Side-chain swaps in a minibinder against a phage protein

Target, a phage protein or one domain of it: MKNFNKEVFDVLRTDAIIKTELGGEFIYQFVKGNDKTDIWITFSELNRSPGVYAENEEKTSNVMYQVDIWSMSPIKTQLKSAVQAAMKKLSFQRISTFPDYEMDTKIYRYGFRFLTEIMN

Starting binder, 70 residues: MSREEEEIERAVEEQREQLKNPFRDLKENYGFSDEELERLLVEAVAEAYDSGLDPRVVYRKFQRKIEELL

Predicted starting complex, target first:
């Protein structure tokens, strides 16, 4: 089954608004890299249940991505919107969001779960 | 087995399935073993117990455990 890790990395990395708001290409698969930055994005593919069956065969699969914006300061709406728009170029729809603030690390988080359906 | 232990075991099973692609990616990118990733997941779930075993809290605790090793 095709994963979208390269495509997700590239669409987030090359978006002009995201690059401007991050001050660079601080996009990482799952865990933050070694860059010294106050604002970055992580992404990972999550497993999702099969989509559509026909005659006891799965015809489609759902693909889900966790995408999180991390920042030492409150996260701007323009950046949240840019992430959603970039993922939509790959046909991923936002299915949930979860803002958070980690008191021990003093980091703001804006998480997304994105979903798309693909043919098997 | 206590009620807490049963809830944790069930949550581990659920989260292992949700996280199987991150497990694959972590093994490919950083060479983690299945045993190591499973241990870290069990720890993350147990530490998330007071959150009501919220999958989003579990995900973040697991992510942090990986970050600490890298």
């Amino acid at each position: 089954m095709k994963n979208f890790n390269k495509e997700v990395f590239d669409v987030l990395r090359t978006d002009a608004i995201i690059k401007t708001e991050l001050g660079g290409e601080f996009i990482y698969q799952f865990v933050k890299g070694n860059d010294k930055t106050d604002i970055w994005i992580t992404f990972s593919e999550l497993n999702r249940s099969p989509g559509v069956y026909a005659e006891n065969e799965e015809k489609t699969s759902n693909v889900m991505y966790q995408v999180d914006i991390w920042s030492m300061s409150p996260i701007k709406t323009q950046l949240k919107s840019a992430v959603q728009a970039a993922m939509k170029k790959l046909s991923f729809q936002r299915i949930s969001t979860f803002p958070d603030y980690e008191m021990d690390t003093k980091i703001y988080r804006y998480g997304f779960r994105f979903l798309t359906e693909i043919m098997n | 087995m206590s009620r807490e232990e049963e809830e944790i075991e069930r949550a581990v099973e659920e989260q292992r399935e949700q996280l199987k692609n991150p497990f694959r990616d972590l093994k490919e990118n950083y060479g983690f073993s299945d045993e190591e990733l499973e241990r870290l997941l069990v720890e993350a779930v147990a530490e998330a117990y007071d959150s009501g075993l919220d999958p989003r809290v579990v995900y973040r605790k697991f992510q942090r455990k990986i970050e600490e090793l890298l």

The site spanned target strands and adjoining loops. Binder helix 1 lay along the target's Q29, F30, V31 and E45 to N47. Helix 3 also covered F30 and V31, and reached Q66, W70, F98, E102 and D104. All structures and binding effects described here were predicted by computation, and none was measured. Each step applied swaps to the current lead, the best design so far.

Step 1. With Q18M, N21Q, P55D and R56Y, the binder was more likely to bind, by the model, and became the current lead. In helix 3, D55 formed a salt bridge with target R113, where proline had made no lasting contact. Y56 kept arginine's packing on target F98, added packing on Q66 and R109, and hydrogen-bonded to D68 and R109. In helix 1, M18 preserved the old contacts and Q21 traded a hydrogen bond to target E45 for packing on N47. Better pairing with the target's arginines plausibly helped, though no swap was isolated.

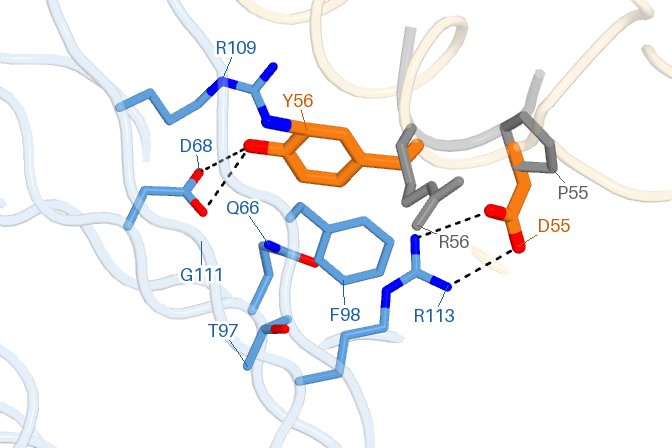
R56Y and P55D near target D68, F98, R109 and R113, with old side chains gray, new ones orange and target residues blue. Each close-up shows one of several predicted models, with close polar atoms joined by dashes; a bond that most other predictions lack is treated as absent in the text.

Step 2. R24Q, D55R, R60G and E67H were predicted to destabilize the complex severely. Binder positions 24, 55 and 60 lost their salt bridges to target E45, R113 and E102, and R55 put a positive charge beside R113. G60 gave up packing on target W70, while H67 moved from V31 to K32. Poorer charge matching was a likely cause.

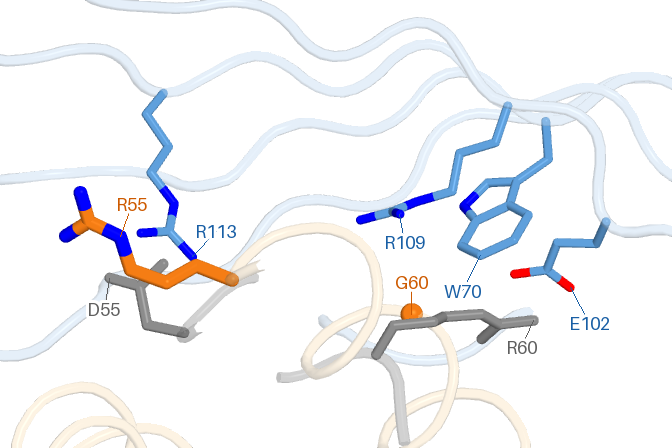
R60G and D55R with target W70, E102, R109 and R113.

Step 3. M18I was predicted to be harmless but no improvement, so M18 stayed. Isoleucine lost the packing on target L46 but retained the main-chain hydrogen bond to N47, suggesting that the backbone mattered more than the side chain here.

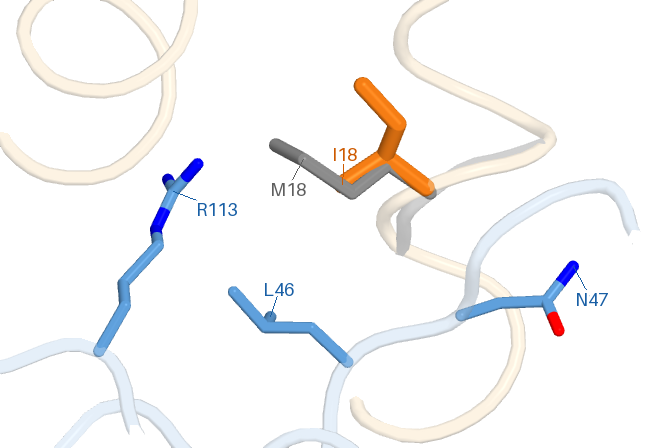
M18I with target L46, N47 and R113.

Step 4. E17A, D25E, I66D and E67W left the binder far less likely to bind, by the model. No reliable pose emerged, so new contacts could not be read. Alanine removed a side chain able to hydrogen-bond to target N47, and D66 put a charge where isoleucine had covered F30 and V31. Either could have contributed.

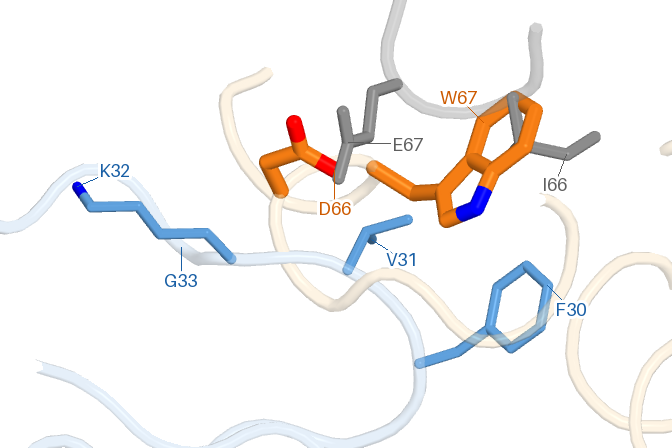
I66D and E67W laid onto the earlier pose, near target F30, V31 and K32.

Step 5. The variant with E17N, P22L, Y56E and R60Y was predicted to bind much more weakly. It docked differently, with none of the new residues holding a contact. Binder position 17 no longer bonded to target N47, and positions 56 and 60 had left F98, R109, W70 and E102. The blame could not be divided.

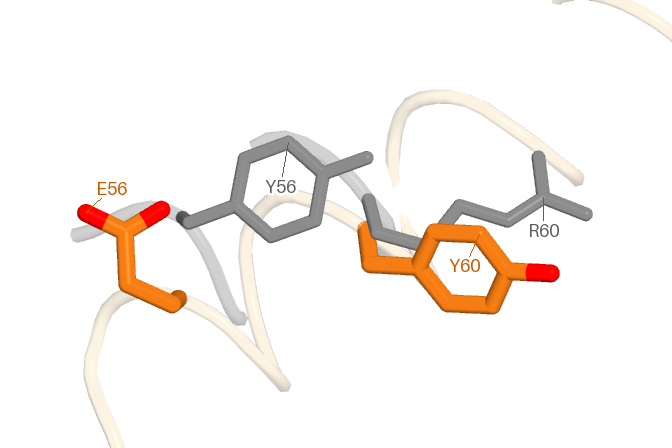
Y56E and R60Y, with the old binder laid onto the new pose and no target residue near enough to draw.

Step 6. Y59L alone was predicted to be very harmful. In helix 3, the tyrosine had rested against target F30, L46 and Q66, whereas leucine only grazed F30, S44 and L46. The pose shifted, and binder residues 17 and 18 lost their hydrogen bonds to target N47. The broad ring apparently helped seat the whole binder.

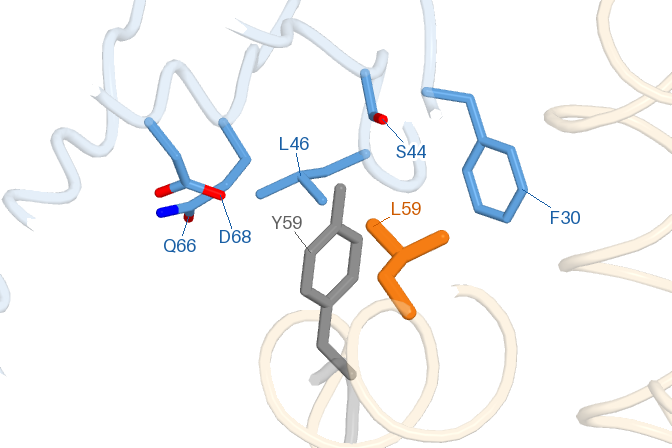
Y59L with target F30, S44, L46 and Q66.

Step 7. L26V, in helix 1, left predicted binding about the same and was not kept. Valine still packed against target F30, so a smaller hydrophobic residue seemed sufficient.

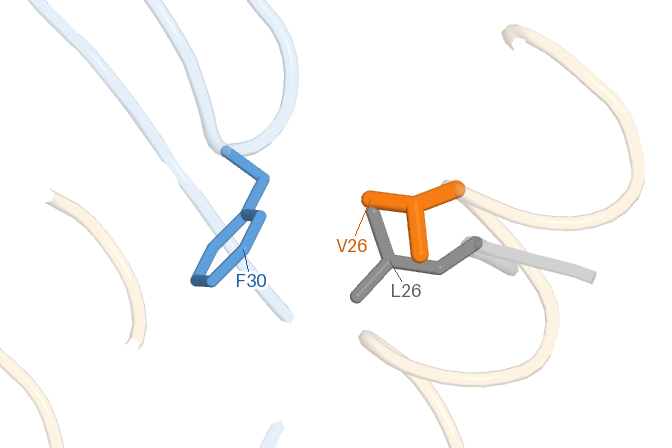
L26V beside target F30.

Step 8. Together, E17P, Y56D, Y59W and E67M were predicted to destabilize the complex greatly. The binder could not be placed with confidence. Proline lacks a backbone NH and can distort a helix, aspartate at 56 might be repelled by target D68, and tryptophan might crowd the space at 59. These remained possibilities only.

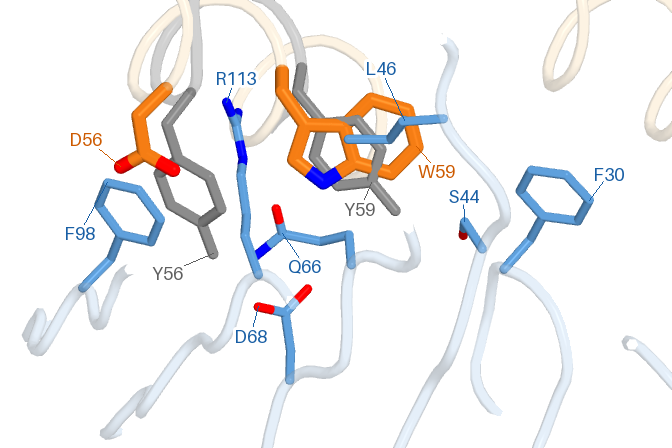
Y59W and Y56D with target F30, L46, Q66, D68 and F98.

Step 9. Y59Q made binding far less likely, by the model, and left the pose uncertain. Glutamine could offer hydrogen bonds but little flat surface for target F30 and L46. As with leucine, the missing ring was the probable cost.

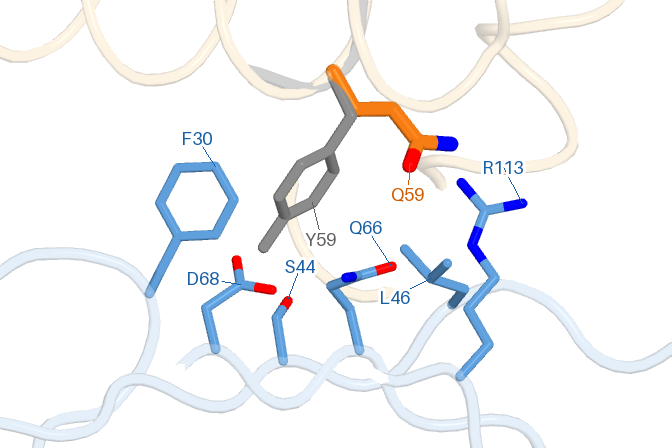
Y59Q laid onto the earlier pose, near target F30, L46 and Q66.

Step 10. Y56R, restoring the starting residue, was predicted to be very harmful. No dependable pose remained. Tyrosine had hydrogen-bonded to target D68 and R109, and a positive charge near R109 and R113 might be unfavorable. Yet the starting binder had docked with R56, so the effect probably depended on the other step 1 swaps.

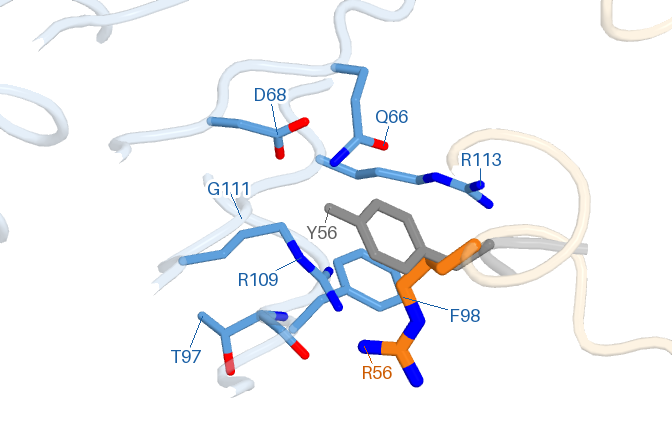
Y56R laid onto the earlier pose, near target D68, F98, R109 and R113.

Step 11. With D25S, Y56D, R60E and R64Y, the binder was predicted to bind far more weakly. Its placement was unresolved. The swaps removed the arginines paired with target E102 and D104 and added acids to a helix facing acidic residues, so repulsion was a reasonable guess.

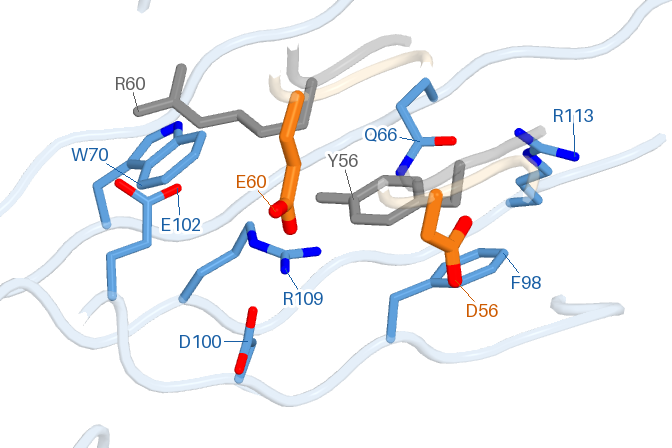
Y56D and R60E laid onto the earlier pose, near target F98, D100, E102 and R109.

Step 12. E17F, P22V, Y56D and Q63E were predicted to be strongly destabilizing, with no trustworthy pose. Binder Q63 had packed on target F30 and hydrogen-bonded to its backbone. Glutamate has a similar shape but adds a charge and loses the amide donor. Its effect could not be separated from the other swaps.

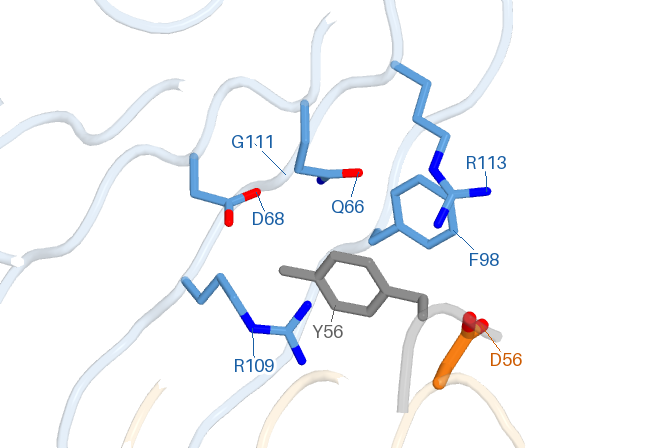
Y56D laid onto the earlier pose, near target Q66, D68, F98 and R109.

Step 13. The Y59P variant was much less likely to bind, by the model. Proline left target F30, L46 and Q66 and merely brushed R113, while binder Y56 lost its hydrogen bonds to target D68 and R109. Helix strain may have compounded the loss of the ring.

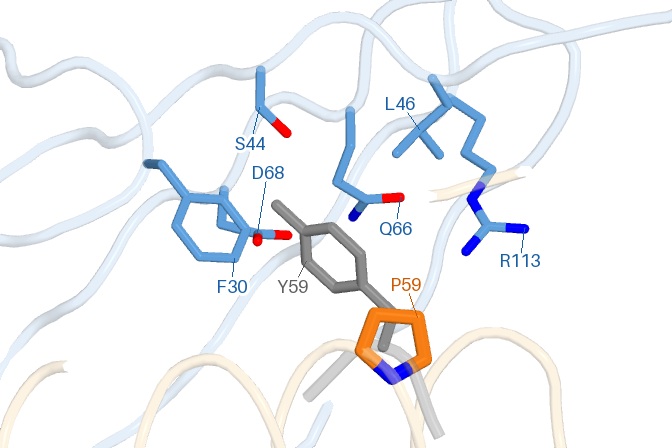
Y59P with target F30, L46, Q66 and R113.

Step 14. D55N was predicted to weaken binding. The salt bridge to target R113 gave way to packing on L46, the pose shifted, and binder residues 17 and 18 lost their hydrogen bonds to target N47. Since asparagine is nearly the same size as aspartate, the charge was probably what counted.

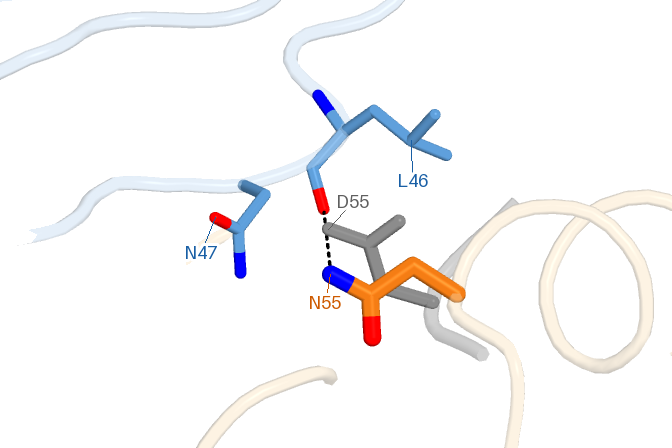
D55N near target L46 and N47, with the old binder laid onto the new pose.

Step 15. Q21N, D34E, Y56W and Q63K were predicted to do great harm, and gave no reliable docking. N21 restored a starting residue, and position 34 in helix 2 had no regular target contact. That cast more suspicion on the bulk of W56 and on K63 burying a charge against target F30.

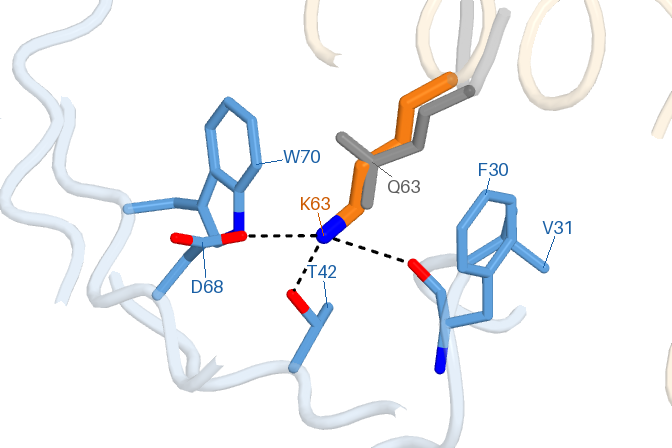
Q63K with target F30, V31, T42, D68 and W70.

Step 16. Y30M, R60W, Q63I and E67F made the binder far less likely to bind, by the model. Again the pose was indeterminate. Tryptophan could not replace the salt bridge to target E102, nor isoleucine the hydrogen bond to the F30 backbone. Added hydrophobic surface apparently did not compensate.

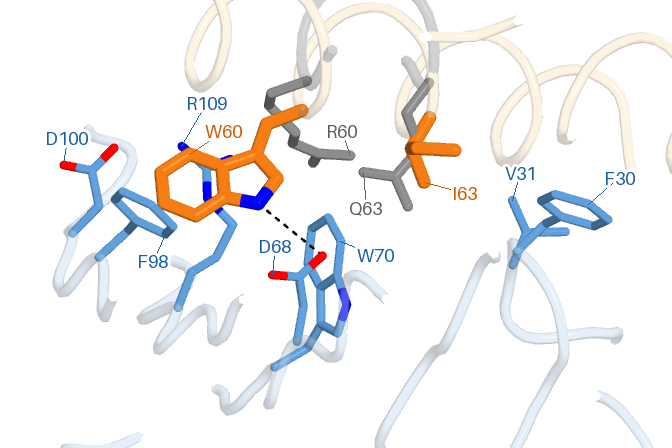
R60W and Q63I with target F30, V31, W70 and F98.

Step 17. D25L was predicted to be helpful, and the variant became the current lead. In helix 1, leucine packed on target Q29 in place of aspartate's hydrogen bond. Binder Y59 gained a hydrogen bond to target S44, P22 settled on F30, and L70 took over from E67 against V31. Leucine favors helices and is easier to bury than aspartate, which may explain the gain.

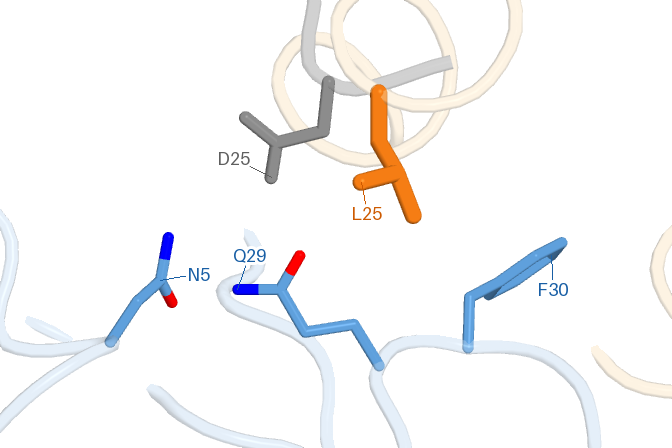
D25L with target N5, Q29 and F30.

Step 18. With Y56Q, the binder was predicted to bind more tightly, and the swap was kept. Glutamine retained the packing on target F98 and the hydrogen bond to R109, adding bonds to Q66 and, through backbone, to R109. Binder Q63 bonded to target T42 and R64 paired with E102, although Y59 lost its bond to S44. A ring was thus unnecessary at 56, where a slimmer neutral amide seemed to suit the polar surroundings better.

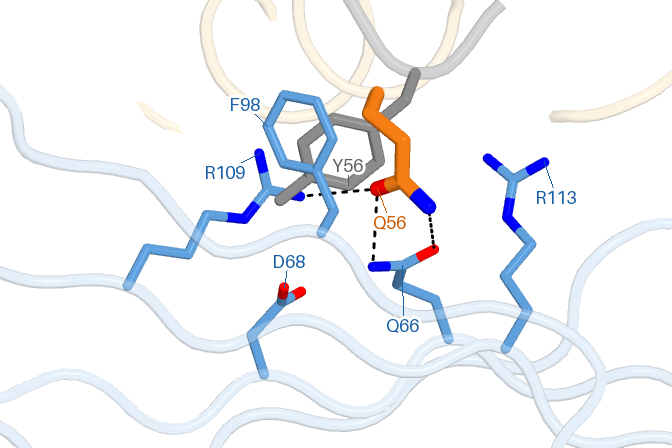
Y56Q with target Q66, D68, F98, R109 and R113.

The step 18 design was the best overall, carrying Q18M, N21Q, D25L, P55D and R56Q relative to the start. It had a confidently modelled interface and was far more likely to bind than the starting binder, by the model.

Final binder: MSREEEEIERAVEEQREMLKQPFRLLKENYGFSDEELERLLVEAVAEAYDSGLDDQVVYRKFQRKIEELL

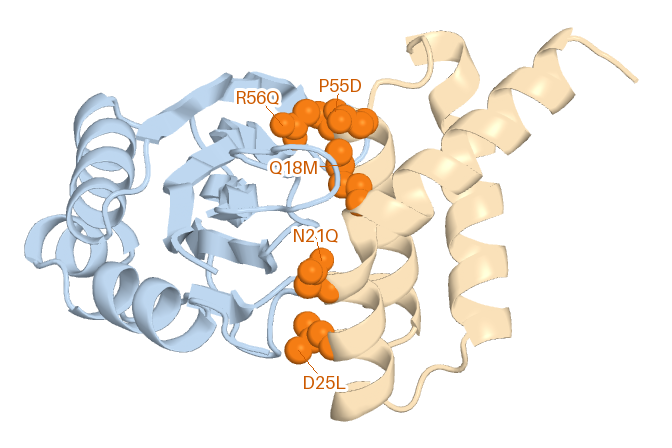
The final complex, with the target pale blue, the binder pale orange and side chains that differ from the start as orange spheres.

Against this target, the predictions favored a binder anchored by helix 3: tyrosine at 59 against target F30, L46 and Q66, a negative charge at 55 facing R113, and a neutral hydrogen-bonding residue at 56, preferably glutamine, between Q66, F98 and R109. In helix 1 they favored leucine at 25 against target Q29, and tolerated isoleucine at 18 and valine at 26.

The best design also kept binder E17 bonded to target N47, Q63 and I66 at the F30–V31 loop, and R60 and R64 paired with E102 and D104, although these were only ever changed in groups. The predictions argued against replacing Y59 with leucine, glutamine or proline, neutralizing D55, or putting a charge at 56.